Biochemist: The target is a glyoxalase-like domain-containing protein from Mycobacteriales: MAGISARRVVVALDCPNARELAEFYASMLGWRIHDGENPDWVDVLPPEGESGALALACQTVPDFRAPTWPDGPVPTQVHLDFHVNSIADAEPTVLAAVARRHDHQPSQDGRFVVYLDPVGHPFCLCEE

The starting antibody Fv, numbered sequentially along each chain, is: VH: QVQLQESGPGLVKPSETLSLTCSISGVSSSNYFVSWIRQSPGKGLEWIGYIYTTGIAFYNPSLKSRLTISVDTSKNQFSLKITSVTAADTAVYYCASSELYYGQQIEYWGQGTPVTVSS VL: EIVLTQSPATLSVSPGGRASLSCRASQSVLFFLSWYQQKPGQAPRLVIYGTSNRATDISPRFSGSRSGTDFNLTISRMQSGDFAVYFCQQVFRGTATFGQGTKLEIK

The predicted pose of the binder on its target:
Amino acid sequence: MAGISARRVVVALDCPNARELAEFYASMLGWRIHDGENPDWVDVLPPEGESGALALACQTVPDFRAPTWPDGPVPTQVHLDFHVNSIADAEPTVLAAVARRHDHQPSQDGRFVVYLDPVGHPFCLCEE
Amino acid sequence: QVQLQESGPGLVKPSETLSLTCSISGVSSSNYFVSWIRQSPGKGLEWIGYIYTTGIAFYNPSLKSRLTISVDTSKNQFSLKITSVTAADTAVYYCASSELYYGQQIEYWGQGTPVTVSS
Amino acid sequence: EIVLTQSPATLSVSPGGRASLSCRASQSVLFFLSWYQQKPGQAPRLVIYGTSNRATDISPRFSGSRSGTDFNLTISRMQSGDFAVYFCQQVFRGTATFGQGTKLEIK
């Protein structure tokens, strides 16, 4: 059964300032920033020479409101999971990139940890 | 409503260890950090290091070989030790923290505690 | 090591005037730069974080901006409570360093 032939999937994150949030993800991941002609859209691409179908982007939206999770009026609908070899080894880099550990941690055995990016999007580090 | 208070001896002899404690209250988050900063006459503000409640710490490289920063989360107490002190360690010492989304920006400061290194 | 260089060292401004304070980073700190105000005998107070965001209860007369590694704090319509020492601070890649300060004094 065939699907569409997509050359790339881009996950776009809404935020107050596209460049600033893109700089966070580029710093945390060691990825590259690509600026186009629209300053309200900034791509975050994997390192040059690495193949991959996934990229991130940050989009400036007016009246941005951070998701609330696990409860509240702005439910999160989509989030990012980053699979790493060791959360303990990765966490100092995540914090140094100016992310924040979330107060609510549903994993009882530490198999994943929830963080907040600088504008309040939750994301996870997960161990394989 | 977050409050921080430094405590410890105000006078330390050269070559000995400076030891300070910071008590913090009123923090709504269980995941926060405490930063240690000092201010000496004529040198301005110098960050010493910061530590999260998880124990993850970041240190000023110029001080790192003499530093210990630790946390006791059951007491909301943070400790700073600087070994082998000299007159250059004379300063007002602050502990500080934040509840901002943007990581390590310092929102709340203690009142500061003066420490003099003198024989 | 990231060095923050503030200029001028001292700035004299008449009440009601406008002040512009500069902070230059020796290498990129992205937007992770904050400004603090310190009055004699007091701990510093956060004024601006993340380049341009005002801290709680800070007057709109305070604004921050960035051009590359050059950052500015602007204070319009200076009031008596604004005369103080101002420090910039970066918090990028697990470091946190301060500029040496700019004294803003009444002319």
């Amino acid at each position: 059964m065939a699907g569409i032939s997509a050359r790339r999937v881009v996950v776009a994150l809404d935020c107050p300032n596209a460049r600033e949030l893109a700089e966070f993800y580029a710093s945390m991941l060691g990825w590259r920033i690509h600026d186009g002609e629209n300053p309200d859209w900034v791509d975050v691409l994997p390192p040059e020479g690495e193949s991959g179908a996934l990229a991130l982007a940050c989009q400036t939206v007016p009246d941005f409101r951070a998701p609330t999770w696990p409860d509240g009026p702005v439910p999160t609908q989509v989030h990012l999971d980053f699979h790493v070899n060791s959360i303990a080894d990765a966490e100092p880099t995540v914090l140094a990139a100016v992310a924040r550990r979330h107060d609510h941690q549903p994993s009882q055995d530490g198999r994943f940890v929830v963080y907040l990016d600088p504008v309040g999007h939750p994301f996870c580090l997960c161990e394989e | 409503q977050v409050q921080l208070q430094e405590s410890g001896p105000g006078l330390v002899k050269p070559s000995e260890t400076l030891s300070l404690t910071c008590s913090i209250s009123g923090v709504s988050s269980s995941n926060y950090f405490v930063s240690w900063i000092r201010q000496s006459p004529g040198k301005g503000l110098e960050w010493i290091g910061y530590i999260y409640t998880t124990g993850i710490a970041f240190y000023n490289p110029s001080l790192k070989s003499r530093l210990t920063i630790s946390v006791d989360t059951s007491k909301n107490q943070f400790s700073l030790k600087i070994t082998s002190v000299t007159a250059a360690d004379t300063a007002v010492y602050y502990c500080a923290s934040s509840e901002l989304y943007y990581g390590q920006q310092i929102e709340y400061w203690g009142q500061g505690t003066p420490v003099t290194v003198s024989s | 090591e990231i060095v923050l260089t503030q200029s001028p060292a001292t700035l004299s401004v008449s009440p009601g005037g406008r002040a512009s304070l500069s902070c230059r980073a020796s290498q990129s700190v992205l937007f992770f730069l904050s400004w603090y105000q310190q009055k004699p005998g007091q701990a510093p107070r956060l004024v601006i974080y993340g380049t341009s965001n005002r801290a709680t209860d800070i007057s709109p007369r305070f604004s921050g901006s960035r051009s590359g590694t050059d950052f500015n704090l602007t204070i319009s319509r200076m009031q008596s409570g604004d005369f103080a020492v101002y420090f910039c601070q970066q918090v990028f890649r697990g470091t946190a360093t301060f500029g040496q300060g700019t004294k803003l004094e009444i002319k």

Structural biologist: All structures and binding effects here are computed estimates that await experimental testing.

Biochemist: Does VH Y101F with VL F31I match, exceed or fall short of the starting design's binding?

Structural biologist: It is predicted to fall short, so the start remains our reference. VH Y101 rests against target L116, and VL F31 against target E20. The variant cannot be placed reliably, and neither mutation can be blamed alone.

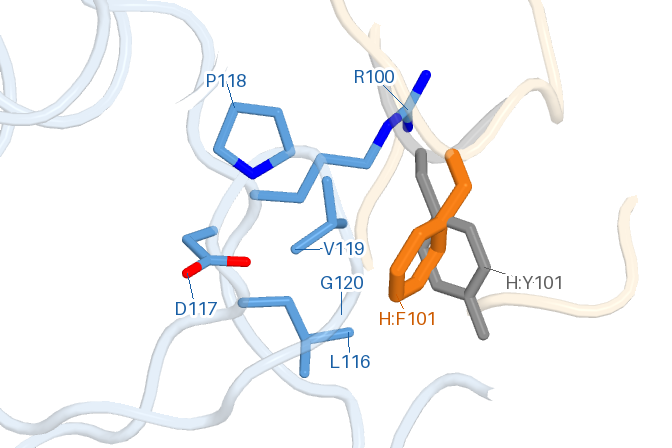
VH Y101F, with the old side chain gray and the new one orange, near target residues in blue including R100, L116 and P118. The close-ups each come from a single predicted structure, whose polar contacts are dashed; a bond that most other predictions lack is treated as absent in the text.

Biochemist: Is the effect of VH S28D on affinity positive, negative or null?

Structural biologist: Negative, in the prediction. VH S28 only grazes target D103, and the variant has no dependable binding mode. Repulsion between the two aspartates is a plausible cause.

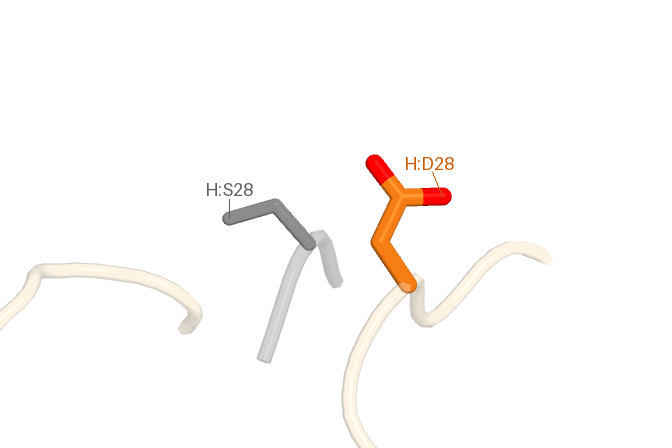
VH S28D, with no target residue near enough to be drawn.

Biochemist: Would VH Y101Q bind any differently from the reference?

Structural biologist: Yes, it is predicted to bind more strongly, and becomes the reference. The tyrosine lies against target L116, whereas glutamine lightly brushes target R100, L116 and G120. A flexible polar side chain may suit this partly charged spot, though such light contacts hardly explain the gain.

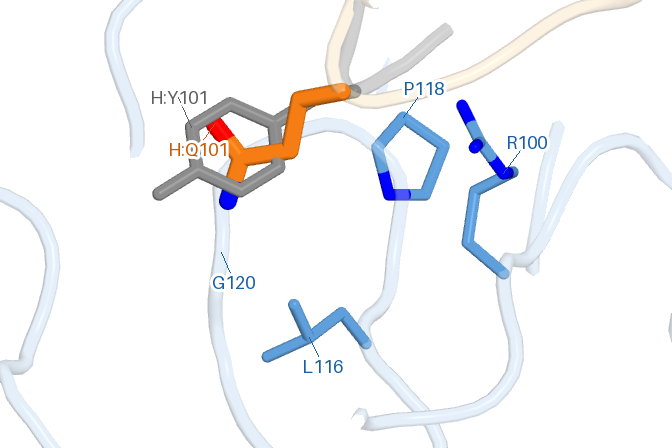
VH Y101Q beside target R100, L116, P118 and G120.

Biochemist: Tighter or looser after VL F32V with VL V91M?

Structural biologist: Much looser, as modelled. VL F32 presses on target V98, which VL V91 just reaches. No convincing complex emerges for the variant. Losing the ring may leave a hydrophobic gap, or methionine may crowd the site.

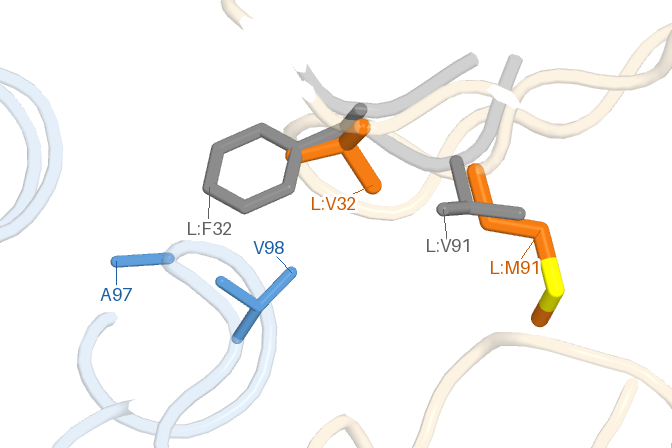
VL F32V and VL V91M near target A97 and V98.

Biochemist: What is the net effect of VH N31G with VL G94R?

Structural biologist: A large predicted loss in binding. VH N31 lies against target R101 and hydrogen-bonds with target R100, H102 and D103, while VL G94 skims target A96. The variant's placement is uncertain. Glycine gives up the amide's hydrogen bonds and arginine may not fit, so either could be responsible.

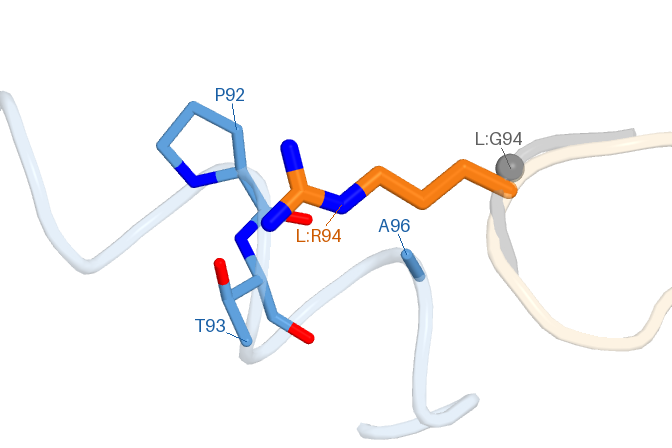
VL G94R, laid onto the reference pose, near target P92, T93 and A96.

Biochemist: Is VH Q104H predicted to bind more strongly?

Structural biologist: Yes, it appears to, and it is carried forward. The glutamine hydrogen-bonds to the backbone of target L95, while histidine settles against target V98 and R100. Its ring probably offers a broader packing surface while staying polar. Nearby, VH Q101 gains contacts with target R100 and D103, VH N31 rearranges its hydrogen bonds, and VH Y102 leaves target V98.

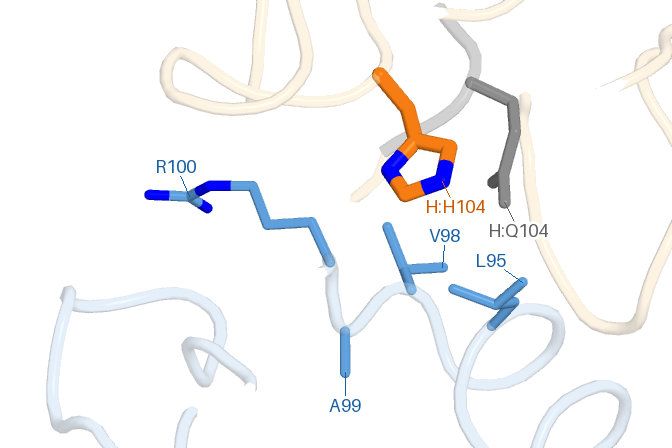
VH Q104H among target L95, V98, A99 and R100.

Biochemist: Does VH Y52N with VL G94D match, exceed or fall short of this reference?

Structural biologist: Its computed binding falls far short. VH Y52 covers target L95, and VL G94 sits at the edge of target A96. With no trustworthy structure for the variant, I can only infer that asparagine covers the leucine poorly, or that aspartate is unwelcome beside the alanine.

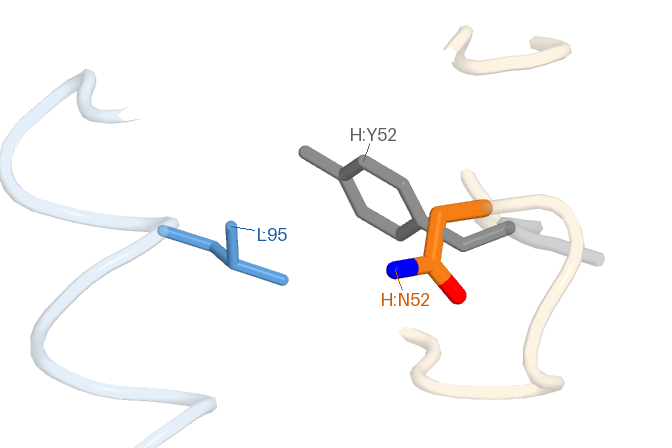
VH Y52N next to target L95.

Biochemist: Is the effect of VL L30V positive, negative or null?

Structural biologist: Strongly negative for predicted affinity. VL L30 leans on E23 in a target helix, and the valine variant finds no well-defined pose. Valine is also hydrophobic, but it is shorter and branches closer to the backbone, so reach and shape seem to matter.

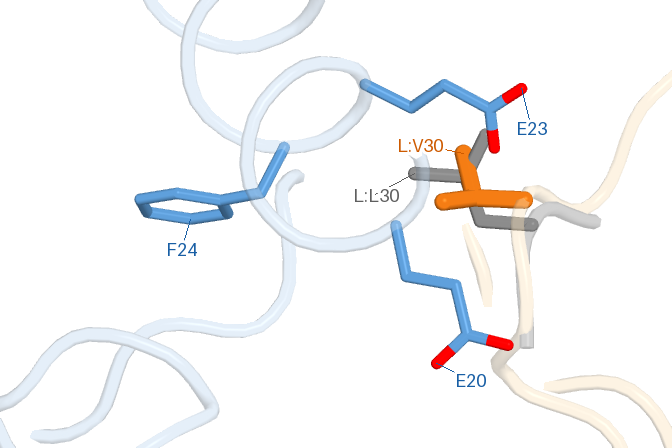
VL L30V near target E20, E23 and F24.

Biochemist: Would VH N31Q with VH Q101W bind any differently?

Structural biologist: Yes, far more weakly, by prediction. VH N31 hydrogen-bonds to target D103 and the backbone of target R101. VH Q101 also touches that aspartate and bonds through its own backbone to target R100. The new contacts are unresolved, but a longer amide or a bulky indole could disrupt this polar network.

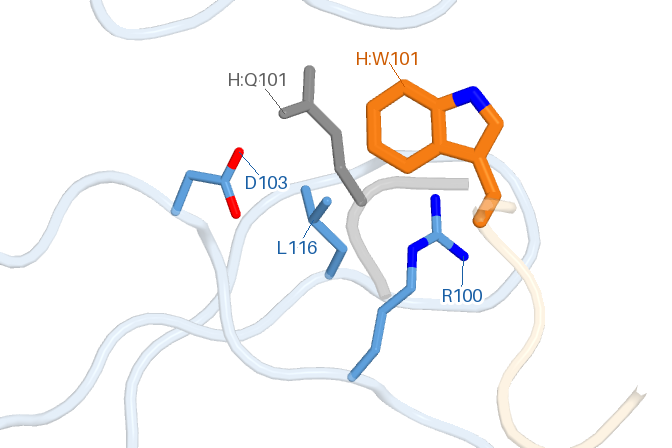
VH Q101W, laid onto the reference pose, near target R100, D103 and L116.

Biochemist: Tighter or looser after VH F33L with VH Y52F?

Structural biologist: Tighter, as computed, and both join the reference. VH F33 has no consistent target contact, while leucine just reaches target R100. VH F52 keeps the tyrosine's packing against target L95, suggesting the hydroxyl is dispensable. VH S30 gains hydrogen bonds to target D103 as VH N31 loses one, and a backbone bond to target R100 passes from VH Q101 to VH N31. This step cannot apportion the credit.

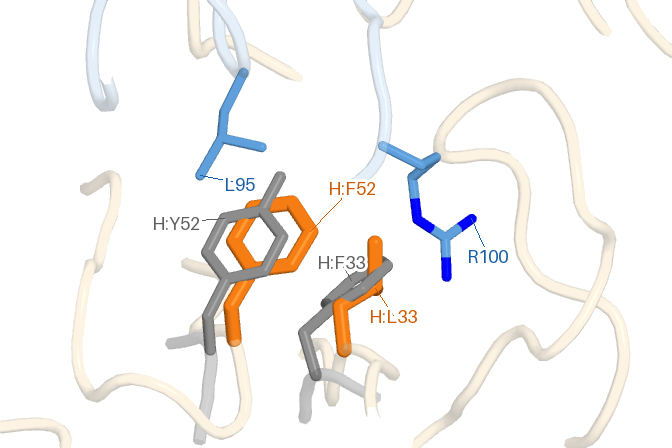
VH Y52F and VH F33L with target L95 and R100.

Biochemist: What is the net effect of VH T53N with VH T54N?

Structural biologist: A net loss in modelled binding. VH position 53 makes no lasting contact either way. VH T54 packs against target R101, whereas asparagine only skims it and target E91. VH F58 also loses target L95, and VH Y102 loses target P118. The lost packing apparently outweighs new contacts with target R100 and D103.

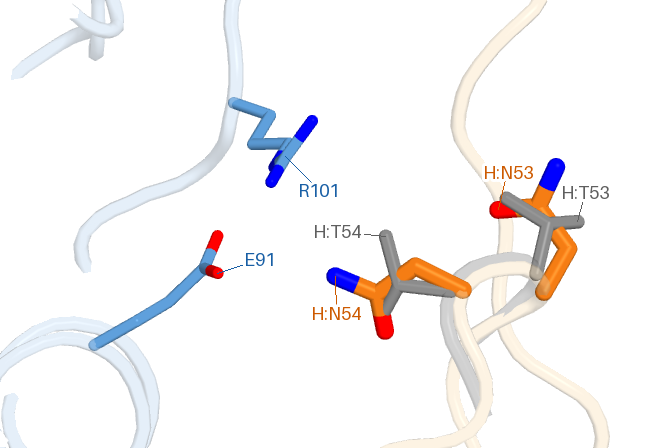
VH T54N and VH T53N with target E91 and R101.

Biochemist: Is VH F52T with VH Y102L predicted to bind more strongly?

Structural biologist: No, it appears to bind much more weakly. Threonine scarcely reaches target L95, which the phenylalanine covers. Leucine at VH 102 keeps target V119 and G120 but trades target P118 for L116. Aromatic rings pack well against leucine and proline, so losing either could be costly.

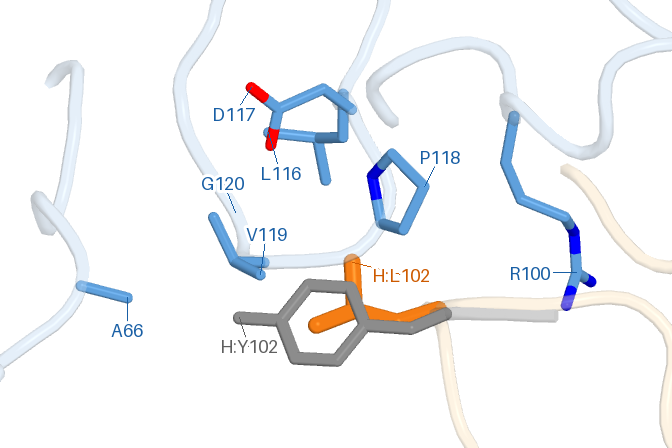
VH Y102L near target residues including L116, P118, V119 and G120.

Biochemist: Does VH S29R with VH L100Y match, exceed or fall short of the reference?

Structural biologist: It exceeds it in predicted binding and takes its place. At VH 29, a hydrogen bond to target D103 becomes a salt bridge, although the arginine also approaches the positive target R100. VH L100 has a backbone hydrogen bond to target R100, whereas tyrosine merely brushes it. The salt bridge is a tempting explanation, but this step does not isolate it.

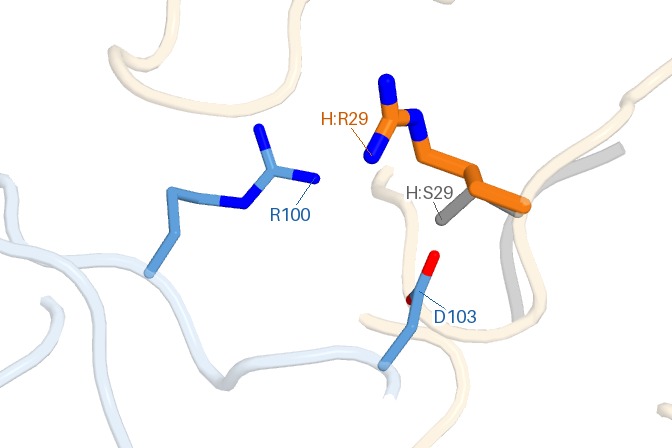
VH S29R near target R100 and D103.

Biochemist: Is the effect of VL F32N positive, negative or null?

Structural biologist: Sharply negative, according to the prediction. VL F32 sits against target V98 and P118, and the variant yields no credible pose. A small polar amide probably cannot cover that hydrophobic patch, which fits the earlier loss when valine replaces the ring alongside VL V91M.

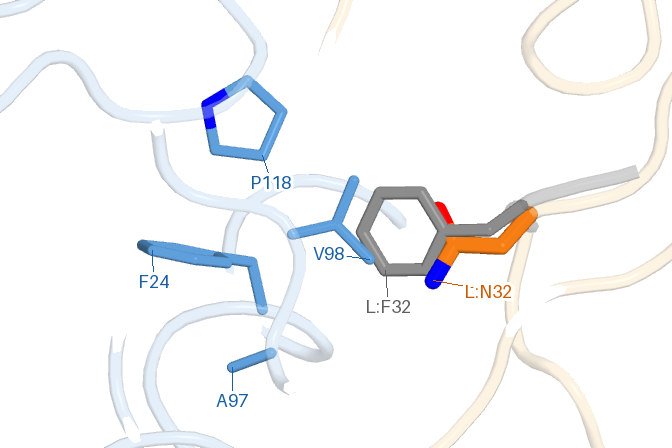
VL F32N, laid onto the reference pose, near target F24, A97, V98 and P118.

Biochemist: Which design comes out best overall?

Structural biologist: The one carrying VH S29R, F33L, Y52F, L100Y, Y101Q and Q104H, with VL unchanged. Its interface is confidently modelled, and it is predicted to bind far better than the start: VH: QVQLQESGPGLVKPSETLSLTCSISGVSRSNYLVSWIRQSPGKGLEWIGYIFTTGIAFYNPSLKSRLTISVDTSKNQFSLKITSVTAADTAVYYCASSEYQYGHQIEYWGQGTPVTVSS VL: EIVLTQSPATLSVSPGGRASLSCRASQSVLFFLSWYQQKPGQAPRLVIYGTSNRATDISPRFSGSRSGTDFNLTISRMQSGDFAVYFCQQVFRGTATFGQGTKLEIK

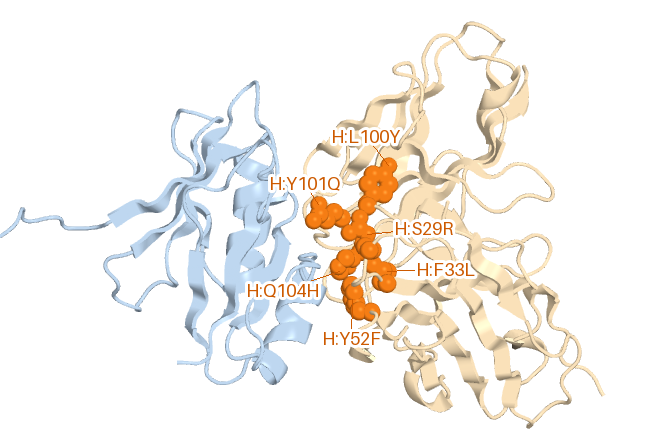
The whole final complex, with the target pale blue, the binder pale orange and side chains that differ from the start as orange spheres.

Biochemist: So what does this target want from a binder?

Structural biologist: The predictions favor rings over its hydrophobic patches: VL F32 on target V98 and P118, VH F52 on target L95, VH Y102 around target P118, and VH H104 on target V98 and R100. They also favor leucine at VL 30, against target E23. Of these, VL 30, VL 32 and VH 104 have the clearest support, coming from single mutations.

Around target R100 to D103, they favor polar partners: arginine at VH 29, serine at VH 30 and asparagine at VH 31, judging from contacts and paired changes, and glutamine at VH 101, which helps on its own.

They disfavor aspartate at VH 28, valine at VL 30 and removing the interface rings. Paired steps also caution, less definitely, against phenylalanine or tryptophan at VH 101, asparagines at VH 53 and 54, and charged replacements for VL G94.